# Side-chain swaps in a minibinder against a Prolixibacteraceae outer membrane protein

The target was an outer membrane protein beta-barrel domain-containing protein from Prolixibacteraceae.

Target sequence: MKKLILLIISAFFALQLQAQPNNYPNEIYLGVKGGSTFSHVRFHPTVKQVMLEGYSGGIVFRDISEPHVGLQVELNYSQRGWKEHTDAGVDYERQLDYFVLPIMTHVNIGNKGFRFFINLGPSVSYLYTDKEIFTPAADATYTPNDYYGKPVDTGFDFQFVGAAGFEWRFKNGNGLMLDSRLYYSLPSLFDPKKSTYDSSQLQTIEVTMAYLFRLNKKKKD

Starting binder: KKAIFKIIFILLREVVKNFLSPDQYKKYIKEIEKIKKEKDDDKKKKQIVKIMEKVIKDILKNPPPGAKLAIFIFFIIYILLKILEDDD

Predicted starting complex, target first:
Amino acid sequence: MKKLILLIISAFFALQLQAQPNNYPNEIYLGVKGGSTFSHVRFHPTVKQVMLEGYSGGIVFRDISEPHVGLQVELNYSQRGWKEHTDAGVDYERQLDYFVLPIMTHVNIGNKGFRFFINLGPSVSYLYTDKEIFTPAADATYTPNDYYGKPVDTGFDFQFVGAAGFEWRFKNGNGLMLDSRLYYSLPSLFDPKKSTYDSSQLQTIEVTMAYLFRLNKKKKD
Amino acid sequence: KKAIFKIIFILLREVVKNFLSPDQYKKYIKEIEKIKKEKDDDKKKKQIVKIMEKVIKDILKNPPPGAKLAIFIFFIIYILLKILEDDD
Repeated sequence: MKKLILLIISAFFALQLQAQPNNYPNEIYLGVKGGSTFSHVRFHPTVKQVMLEGYSGGIVFRDISEPHVGLQVELNYSQRGWKEHTDAGVDYERQLDYFVLPIMTHVNIGNKGFRFFINLGPSVSYLYTDKEIFTPAADATYTPNDYYGKPVDTGFDFQFVGAAGFEWRFKNGNGLMLDSRLYYSLPSLFDPKKSTYDSSQLQTIEVTMAYLFRLNKKKKD
Repeated sequence: KKAIFKIIFILLREVVKNFLSPDQYKKYIKEIEKIKKEKDDDKKKKQIVKIMEKVIKDILKNPPPGAKLAIFIFFIIYILLKILEDDD
């Protein structure tokens, strides 16, 4: 399975680098996005959690180069992590702020005014800030999980991202986009060899809105 | 579980039908139907992975029109295979 996803990602990039011998008028967009994040970590064995709510924002580049098919690349800042609330009265919050670079195939259907889309592809993230908030009850007795007070084992995270949404298109060629997306992290945050957990994979849902400026509004066609 | 496999085979057949040469299609469709008859789900998943790797390599050697859509469909198949793996 790991070899397959690497081959698919490699093929995805290889196809983007090849010359496109076609007469297709590309649609090129640049945009800004913002949204809400909802994240947790899939630990094995399971850790009782509440999702961490946060924000994301960034820039969007999209090039639709074939009928209904294009490339969407984003650079985002995203607040991710998880929260624990135990019956012993311990509140634990770990906020992991990432710079996120999703590189997705964009597939759409619809008409001139309205499109539905699905985006799928790899994403690379760089951990910028790791904030640990720990608020025990005044009289609580607790046993810390083995990752309390310890850094995440890697500053990079690799995800598979899937998004679905819709886009309203205006007469000037610009658009307003609304999507929901899932980032499924492939590596663990904590090395299984250094942890009591066999896996610790971040899962993030984002609901985002973006405004897209059409950059190549040619009049010849 | 059975529904997920059914979807995978539909998508895989569509890729080989629409994005490969007629000779490659004839070869791969026989292989796909053989894999579909496999009773062991773990072997079936492994064989699906192997045929996907072969098809991707053929697409990269001589990329057809719509090759990007073919790779997009393989992302979908990968997701479906991950769902099957997580159900185990």

All structures and binding effects described here were computed, and only experiments could confirm them.

## Val15→Ile/Leu69→Gly/Phe74→Tyr

In the starting binder, the first incumbent, Val15 of helix 1 had no steady target contact, while Leu69 and Phe74 of helix 4 touched target Val69 and Ile8, respectively. The predicted effect of swapping all three was negative. The mutant could not be placed reliably on the target, which left the cause unclear.

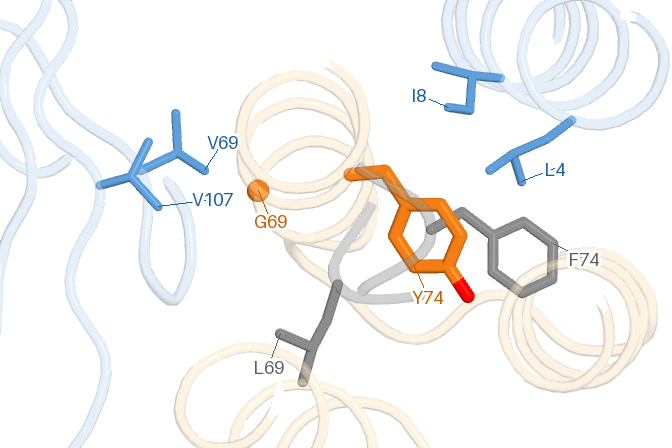
Phe74→Tyr and Leu69→Gly near target Leu4, Ile8, Val69 and Val107, with old side chains gray, new ones orange and target residues blue. These views use one predicted model apiece and draw its polar contacts as dashes; some don't hold up in repeat predictions, and the text doesn't count them.

## Leu69→Gly

This swap alone removed the side chain resting on target Val69. Its predicted effect was positive, and the mutant became the incumbent. Glycine only grazed target Val69 and Val107, but binder Glu14 and Asn18 reached target Ile109, and binder Phe19 reached target His68. Less bulk may have let the binder settle differently.

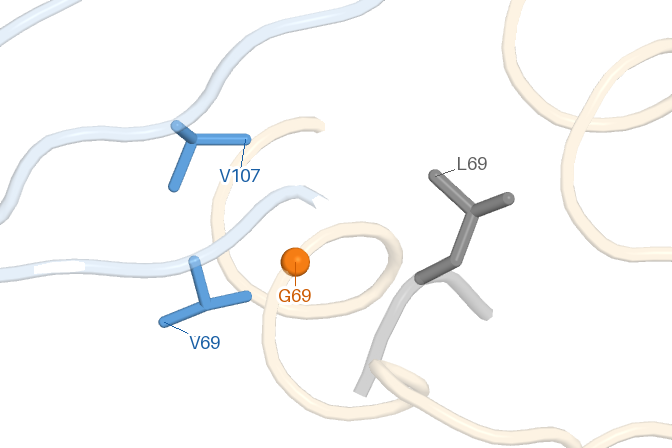
Leu69→Gly beside target Val69 and Val107.

## Lys1→Asp/Gly66→Tyr/Ile79→Phe/Lys82→Gln

Binder Gly66, in the loop before helix 4, brushed target Glu66, Pro67 and Val69. Lys82 in that helix touched target Met1, while Lys1 and Ile79 had no steady partners. Together the swaps had a positive predicted effect and were kept.

Tyr66 lay against target Asn22, Glu66 and Pro67, Phe79 met target Phe160, and Gln82 added target Leu186; Asp1 remained uninvolved. Binder Ala67 and Lys68 gained hydrogen bonds to target Ser65 and Glu66, replacing the recent contacts with Ile109 and His68. Better anchoring at both ends of helix 4 plausibly helped, though no single swap could be credited.

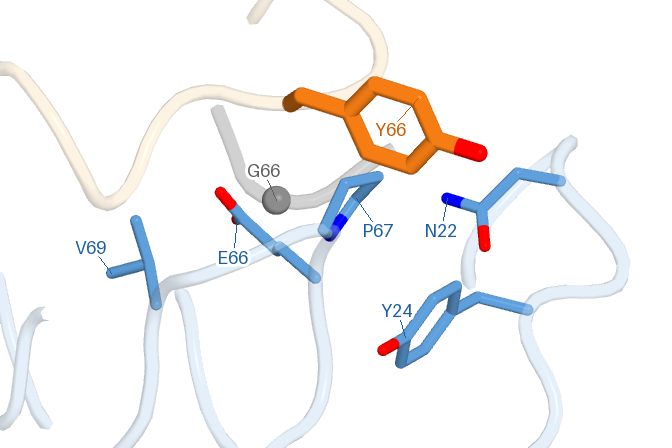
Gly66→Tyr with target Asn22, Tyr24, Glu66, Pro67 and Val69.

## Glu53→Asp/Phe72→Tyr

Glu53 of binder helix 3 touched target Leu7, and Phe72 of helix 4 covered the target strand residues Thr105, Val107, Ile118 and Leu120. The predicted effect was strongly negative. Asp53 kept its partner, but Tyr72 shifted toward target Phe12, Val69, Gly70 and Leu71, with a backbone hydrogen bond to Thr105. The bonds to target Ser65 and Glu66 vanished. A hydroxyl may have suited the largely nonpolar patch poorly, although it was not tested alone.

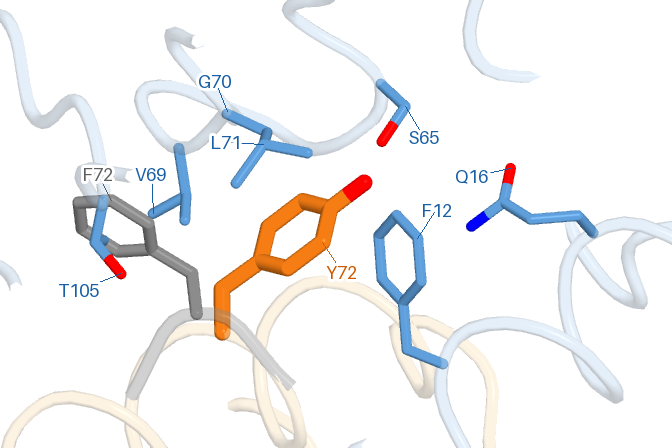
Phe72→Tyr with target Phe12, Val69, Gly70, Leu71 and Thr105.

## Leu60→Phe/Tyr78→Arg

Leu60 of binder helix 3 sat against target Ala11 and Leu15, and Tyr78 of helix 4 against target Met1, Leu4 and Ile5. This pair had a negative predicted effect. Phe60 moved to target Ala14, while Arg78 bonded to the backbone of target Met1 and touched Leu4, Ile8 and Phe160. A charged group among such hydrophobic neighbors may have cost more than the bond returned.

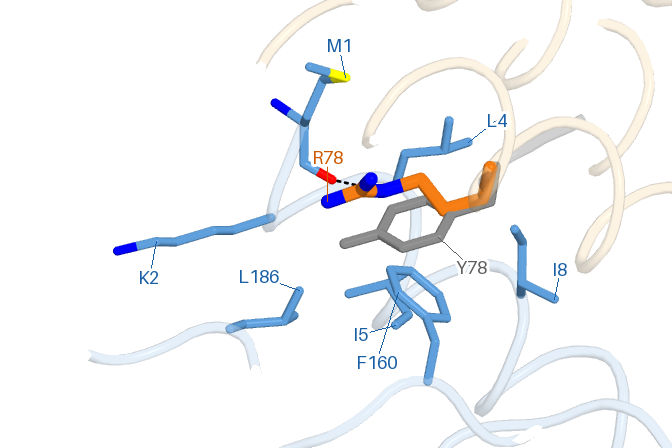
Tyr78→Arg among target Met1, Leu4, Ile5, Ile8 and Phe160.

## Leu60→Phe

Here only the leucine facing target Ala11 and Leu15 was swapped. The predicted effect was neutral, and the incumbent stayed. Phenylalanine again traded those partners for Ala14, apparently at little cost, which implicated Arg78 in the previous loss.

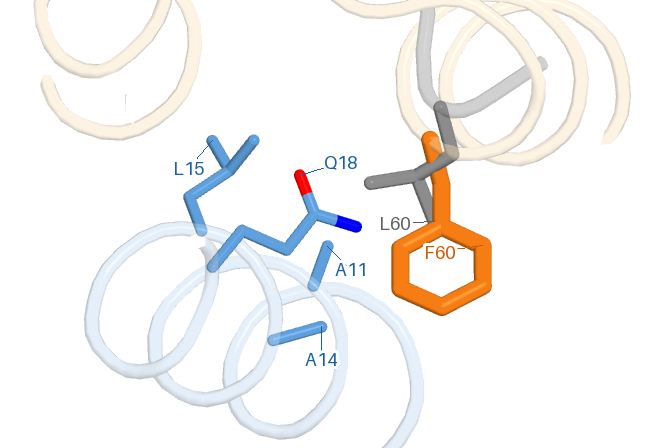
Leu60→Phe beside target Ala11, Ala14 and Leu15.

## Pro65→Gln/Gly69→Leu/Phe75→Trp/Phe79→Leu

Binder loop residue Pro65 and Gly69 skimmed the surface around target Glu66. Phe75 lay between the target's N-terminal helix and strand residues Leu120, Gly121, Pro122 and Phe160, the last shared with Phe79. The predicted effect proved strongly negative. Gln65 remained peripheral and Trp75 kept the same partners, but Leu79 lost target Phe160. Leu69 pressed on target Val69, and the backbone bonds to target Glu66 disappeared, consistent with crowding at position 69.

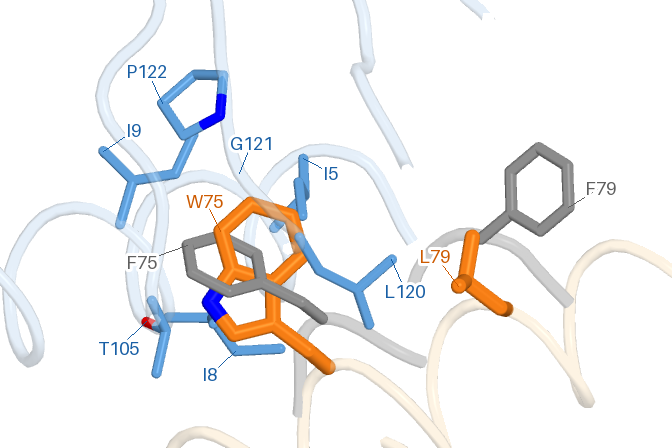
Phe75→Trp and Phe79→Leu with target Ile5, Ile8, Leu120, Gly121 and Pro122.

## Lys57→Leu/Glu85→Tyr

Lys57 of binder helix 3 grazed target Leu7, and Glu85, late in helix 4, had no steady partner. With a positive predicted effect, this mutant took over as incumbent. Leu57 still made only light contact, but Tyr85 reached target Met1. Binder Tyr78 gained a hydrogen bond to the Met1 backbone and contacts with target Ile8 and Phe160, suggesting a snugger fit around the target's N-terminus.

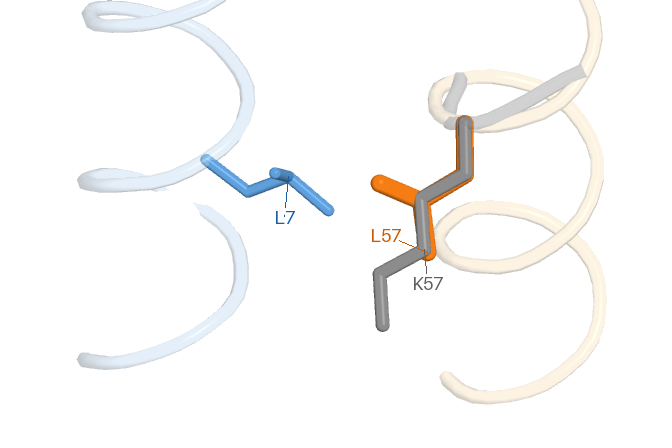
Lys57→Leu beside target Leu7.

## Tyr66→Gly/Gln82→Lys

These swaps restored two starting residues where binder Tyr66 touched target Asn22, Glu66 and Pro67, and Gln82 touched target Met1 and Leu186. A strongly negative predicted effect followed. No dependable binding mode emerged, suggesting that at least one of the replaced residues mattered.

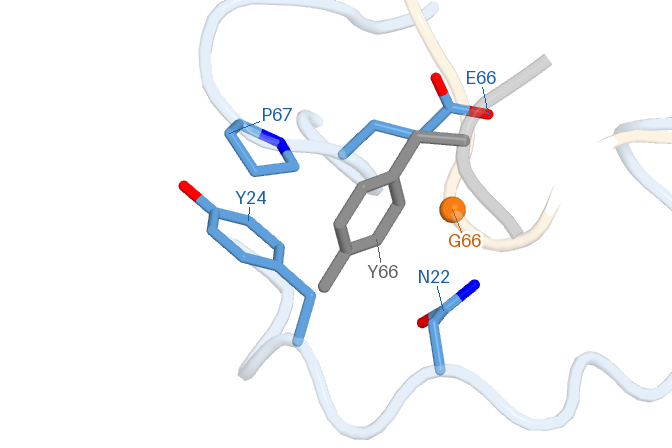
Tyr66→Gly with target Asn22, Tyr24, Glu66 and Pro67.

## Val49→Ala/Lys54→Arg/Phe74→Leu/Gln82→Lys

In binder helix 3, Val49 touched target Leu4 and Lys54 had no steady contact. In helix 4, Phe74 met target Ile8, and Gln82 met Met1 and Leu186. The predicted effect was again strongly negative, with an uncertain placement. Lys82 was common to this mutant and the preceding one, but smaller side chains at 49 and 74 could also have loosened the packing.

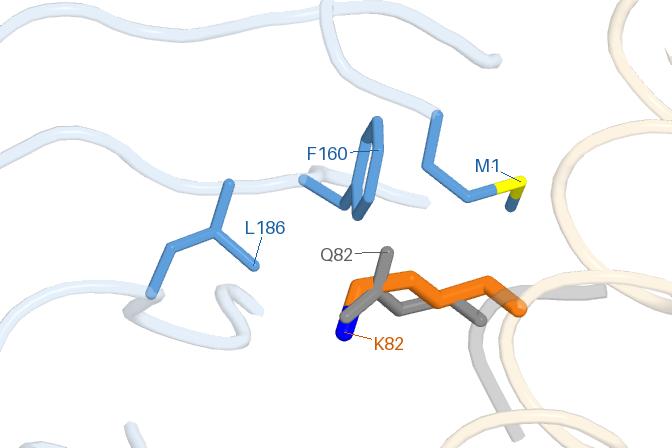
Gln82→Lys with target Met1, Phe160 and Leu186.

## Tyr85→Lys

Binder Tyr85 rested on target Met1. Swapping it for lysine had a negative predicted effect. Lys85 found no steady partner, and binder Tyr78 lost its bond to the Met1 backbone. The ring therefore seemed to help both directly and by supporting that neighboring interaction.

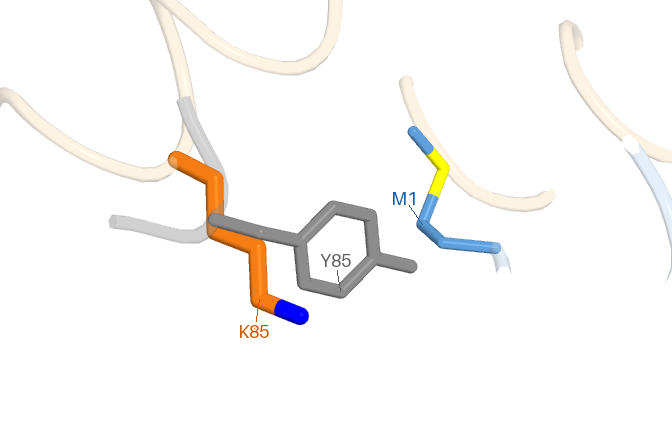
Tyr85→Lys beside target Met1.

## Lys46→Glu/Phe74→Tyr/Ile76→Ala

Lys46 of binder helix 3 had no steady contact, whereas Phe74 touched target Ile8 and Ile76 touched target Leu120. The predicted effect was positive, and all three swaps were carried forward. Glu46 stayed clear of the target, Tyr74 kept Ile8, Ala76 drew back from Leu120, and binder Ile56 gained target Ala11. These modest changes did not clearly explain the gain.

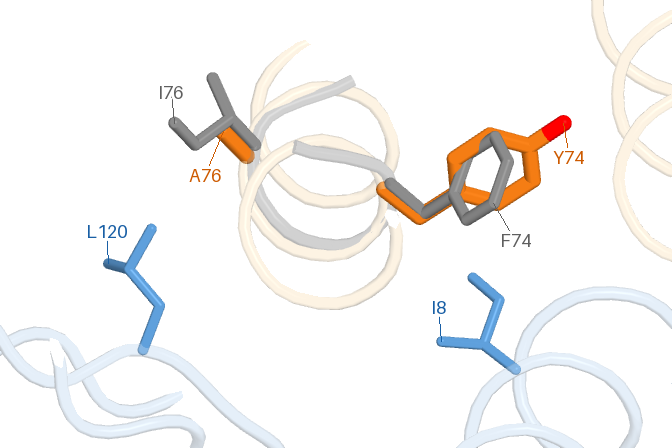
Phe74→Tyr and Ile76→Ala with target Ile8 and Leu120.

## Val49→Trp/Tyr66→Asn/Gly69→His/Gln82→Leu

Binder Val49 touched target Leu4, Tyr66 and Gly69 lay by target Glu66, and Gln82 spanned target Met1 and Leu186. The combination had a strongly negative predicted effect. Trp49 moved to target Met1, His69 bonded to Glu66, Leu82 added Phe160, and binder Asp86 formed a salt bridge with target Arg42. However, Asn66 disengaged, and binder Ala67 and Lys68 lost hydrogen bonds to target Gln16, Ser65 and Glu66. The new contacts apparently could not replace that network.

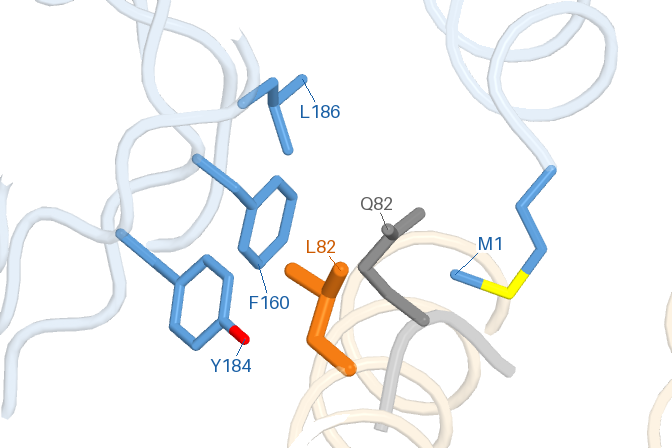
Gln82→Leu with target Met1, Phe160, Tyr184 and Leu186.

## Phe79→Asp

Binder Phe79 lay against the rings of target Phe160 and Tyr184. Even alone, this swap had a strongly negative predicted effect, and the complex could not be modelled with confidence. Aspartate probably both removed aromatic packing and put a charge against a nonpolar surface.

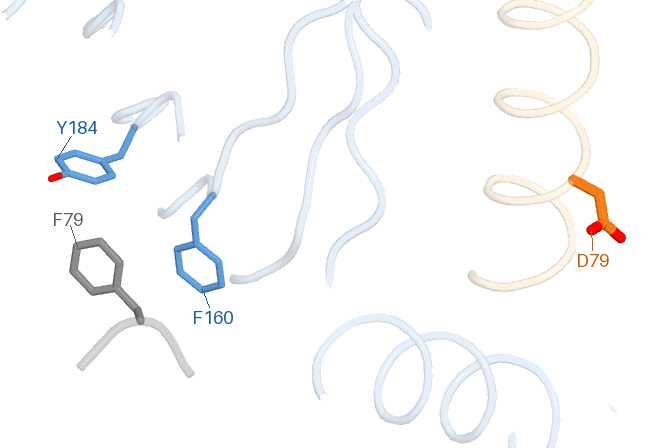
Phe79→Asp facing target Phe160 and Tyr184.

## Glu53→Lys/Lys68→Ser/Phe72→Arg/Tyr85→Glu

Binder Glu53 formed a salt bridge with target Lys3, and Lys68 bonded to target Gln16, Ser65 and Glu66. Phe72 covered the patch around target Val107, and Tyr85 touched Met1. The predicted effect was strongly negative, with no reliable placement. Charge repulsion, lost hydrogen bonds and lost ring packing were all plausible causes.

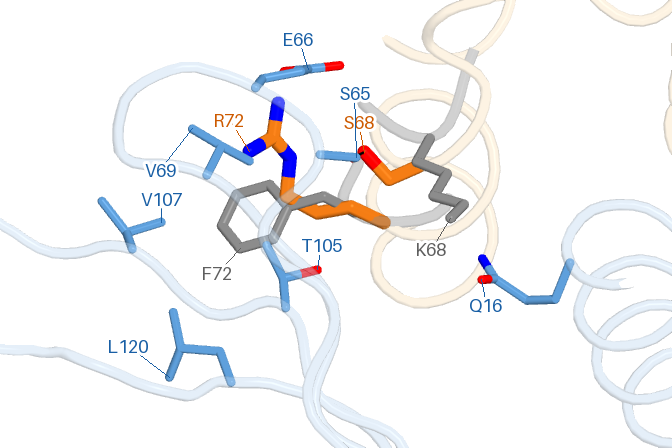
Lys68→Ser and Phe72→Arg with target Gln16, Ser65, Glu66, Thr105, Val107 and Leu120.

## Met52→Glu/Gly69→Pro/Phe75→Gln/Leu81→Val

Met52 of binder helix 3 touched target Leu4, Gly69 skimmed target Val69, Phe75 bridged the target's helix and strands, and Leu81 met target Met1. The predicted effect was heavily negative here too, and the binder's position was unresolved. Polar groups at 52 and 75 likely suited their hydrophobic surroundings poorly, and proline may have distorted helix 4.

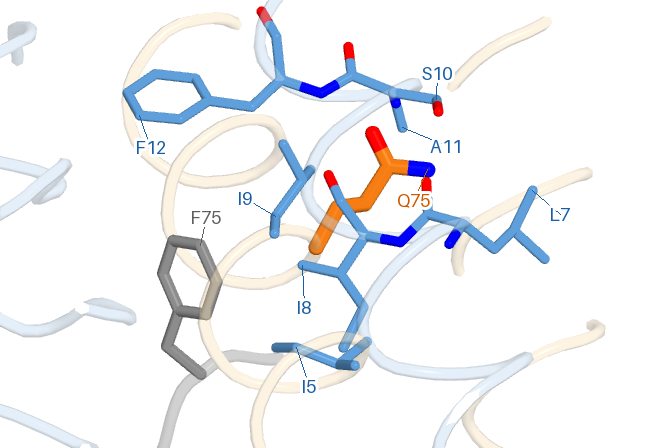
Phe75→Gln beside target Ile5, Ile8, Ile9 and Phe12.

## Pro64→Tyr/Pro65→Ile/Gly69→Lys/Phe72→Leu

Neither binder loop proline had a steady contact; Gly69 grazed target Glu66 and Val69, and Phe72 covered the strand patch. This mutant's predicted effect was strongly negative. It yielded no trustworthy arrangement, so a loosened loop, bulk at 69 and a missing ring at 72 could not be told apart.

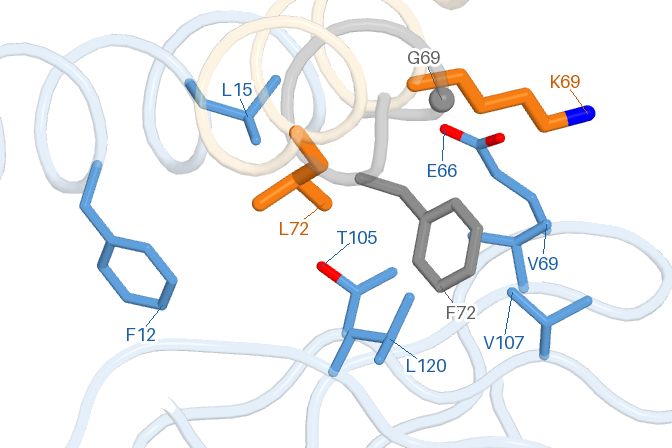
Phe72→Leu and Gly69→Lys with target Glu66, Val69, Thr105, Val107 and Leu120.

## Gly69→Lys/Phe79→Val/Tyr85→Ile

Along binder helix 4, Gly69 brushed target Glu66 and Val69, Phe79 met Phe160 and Tyr184, and Tyr85 met Met1. The predicted effect was negative by a large margin. Lys69 leaned on target Val69 and Ile85 kept Met1, but Val79 lost Tyr184. Binder Lys68 also lost its bond to target Gln16, and Gln82 its contact with Leu186. Added bulk at one end of the helix and smaller side chains at the other may have unsettled both.

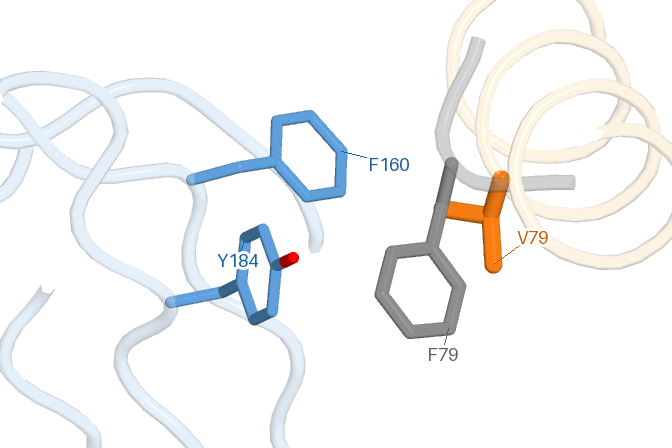
Phe79→Val facing target Phe160 and Tyr184.

## The resulting design

The best design was the Lys46→Glu/Phe74→Tyr/Ile76→Ala mutant, which also carried Asp1, Leu57, Tyr66, Gly69, Phe79, Gln82 and Tyr85 from earlier swaps. Its predicted binding was far better than that of the starting binder, and its interface was modelled with confidence.

Final binder: DKAIFKIIFILLREVVKNFLSPDQYKKYIKEIEKIKKEKDDDKKKEQIVKIMEKVILDILKNPPPYAKGAIFIYFAIYFLLQILYDDD

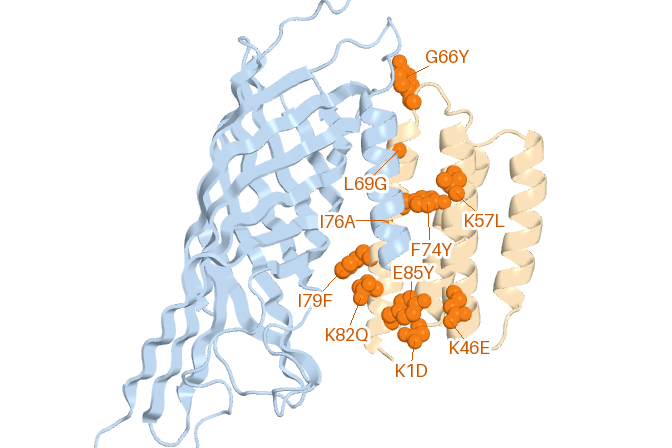
The final complex, with the target pale blue, the binder pale orange and side chains differing from the start as orange spheres.

## What the predictions favored

The predictions favored an aromatic face on binder helix 4, set between the target's N-terminal helix and its strands. Phe72 covered the patch around target Val107, Phe75 bridged helix and strands, and Phe79 met Phe160 and Tyr184. Tyr78 and Tyr85 gathered around target Met1, alongside Leu81 and a neutral Gln82. Hydrophobic residues at binder positions 49, 52, 56, 60 and 71 lined the target helix, with either leucine or phenylalanine tolerated at 60.

Polar contacts were favored at the margins: binder Glu53 with target Lys3, and binder Ala67 and Lys68 with target Gln16, Ser65 and Glu66, next to the ring of binder Tyr66. Glycine was preferred at binder position 69, since every mutant that put a larger residue back fared worse, although always with other swaps.

The clearest things to avoid were charged replacements for the rings at 79 and 85, and probably at 78. Mutants that altered Phe72 or Phe75, restored Lys82 or disrupted the bonds around target Glu66 were also disfavored, but that evidence came only from combined swaps.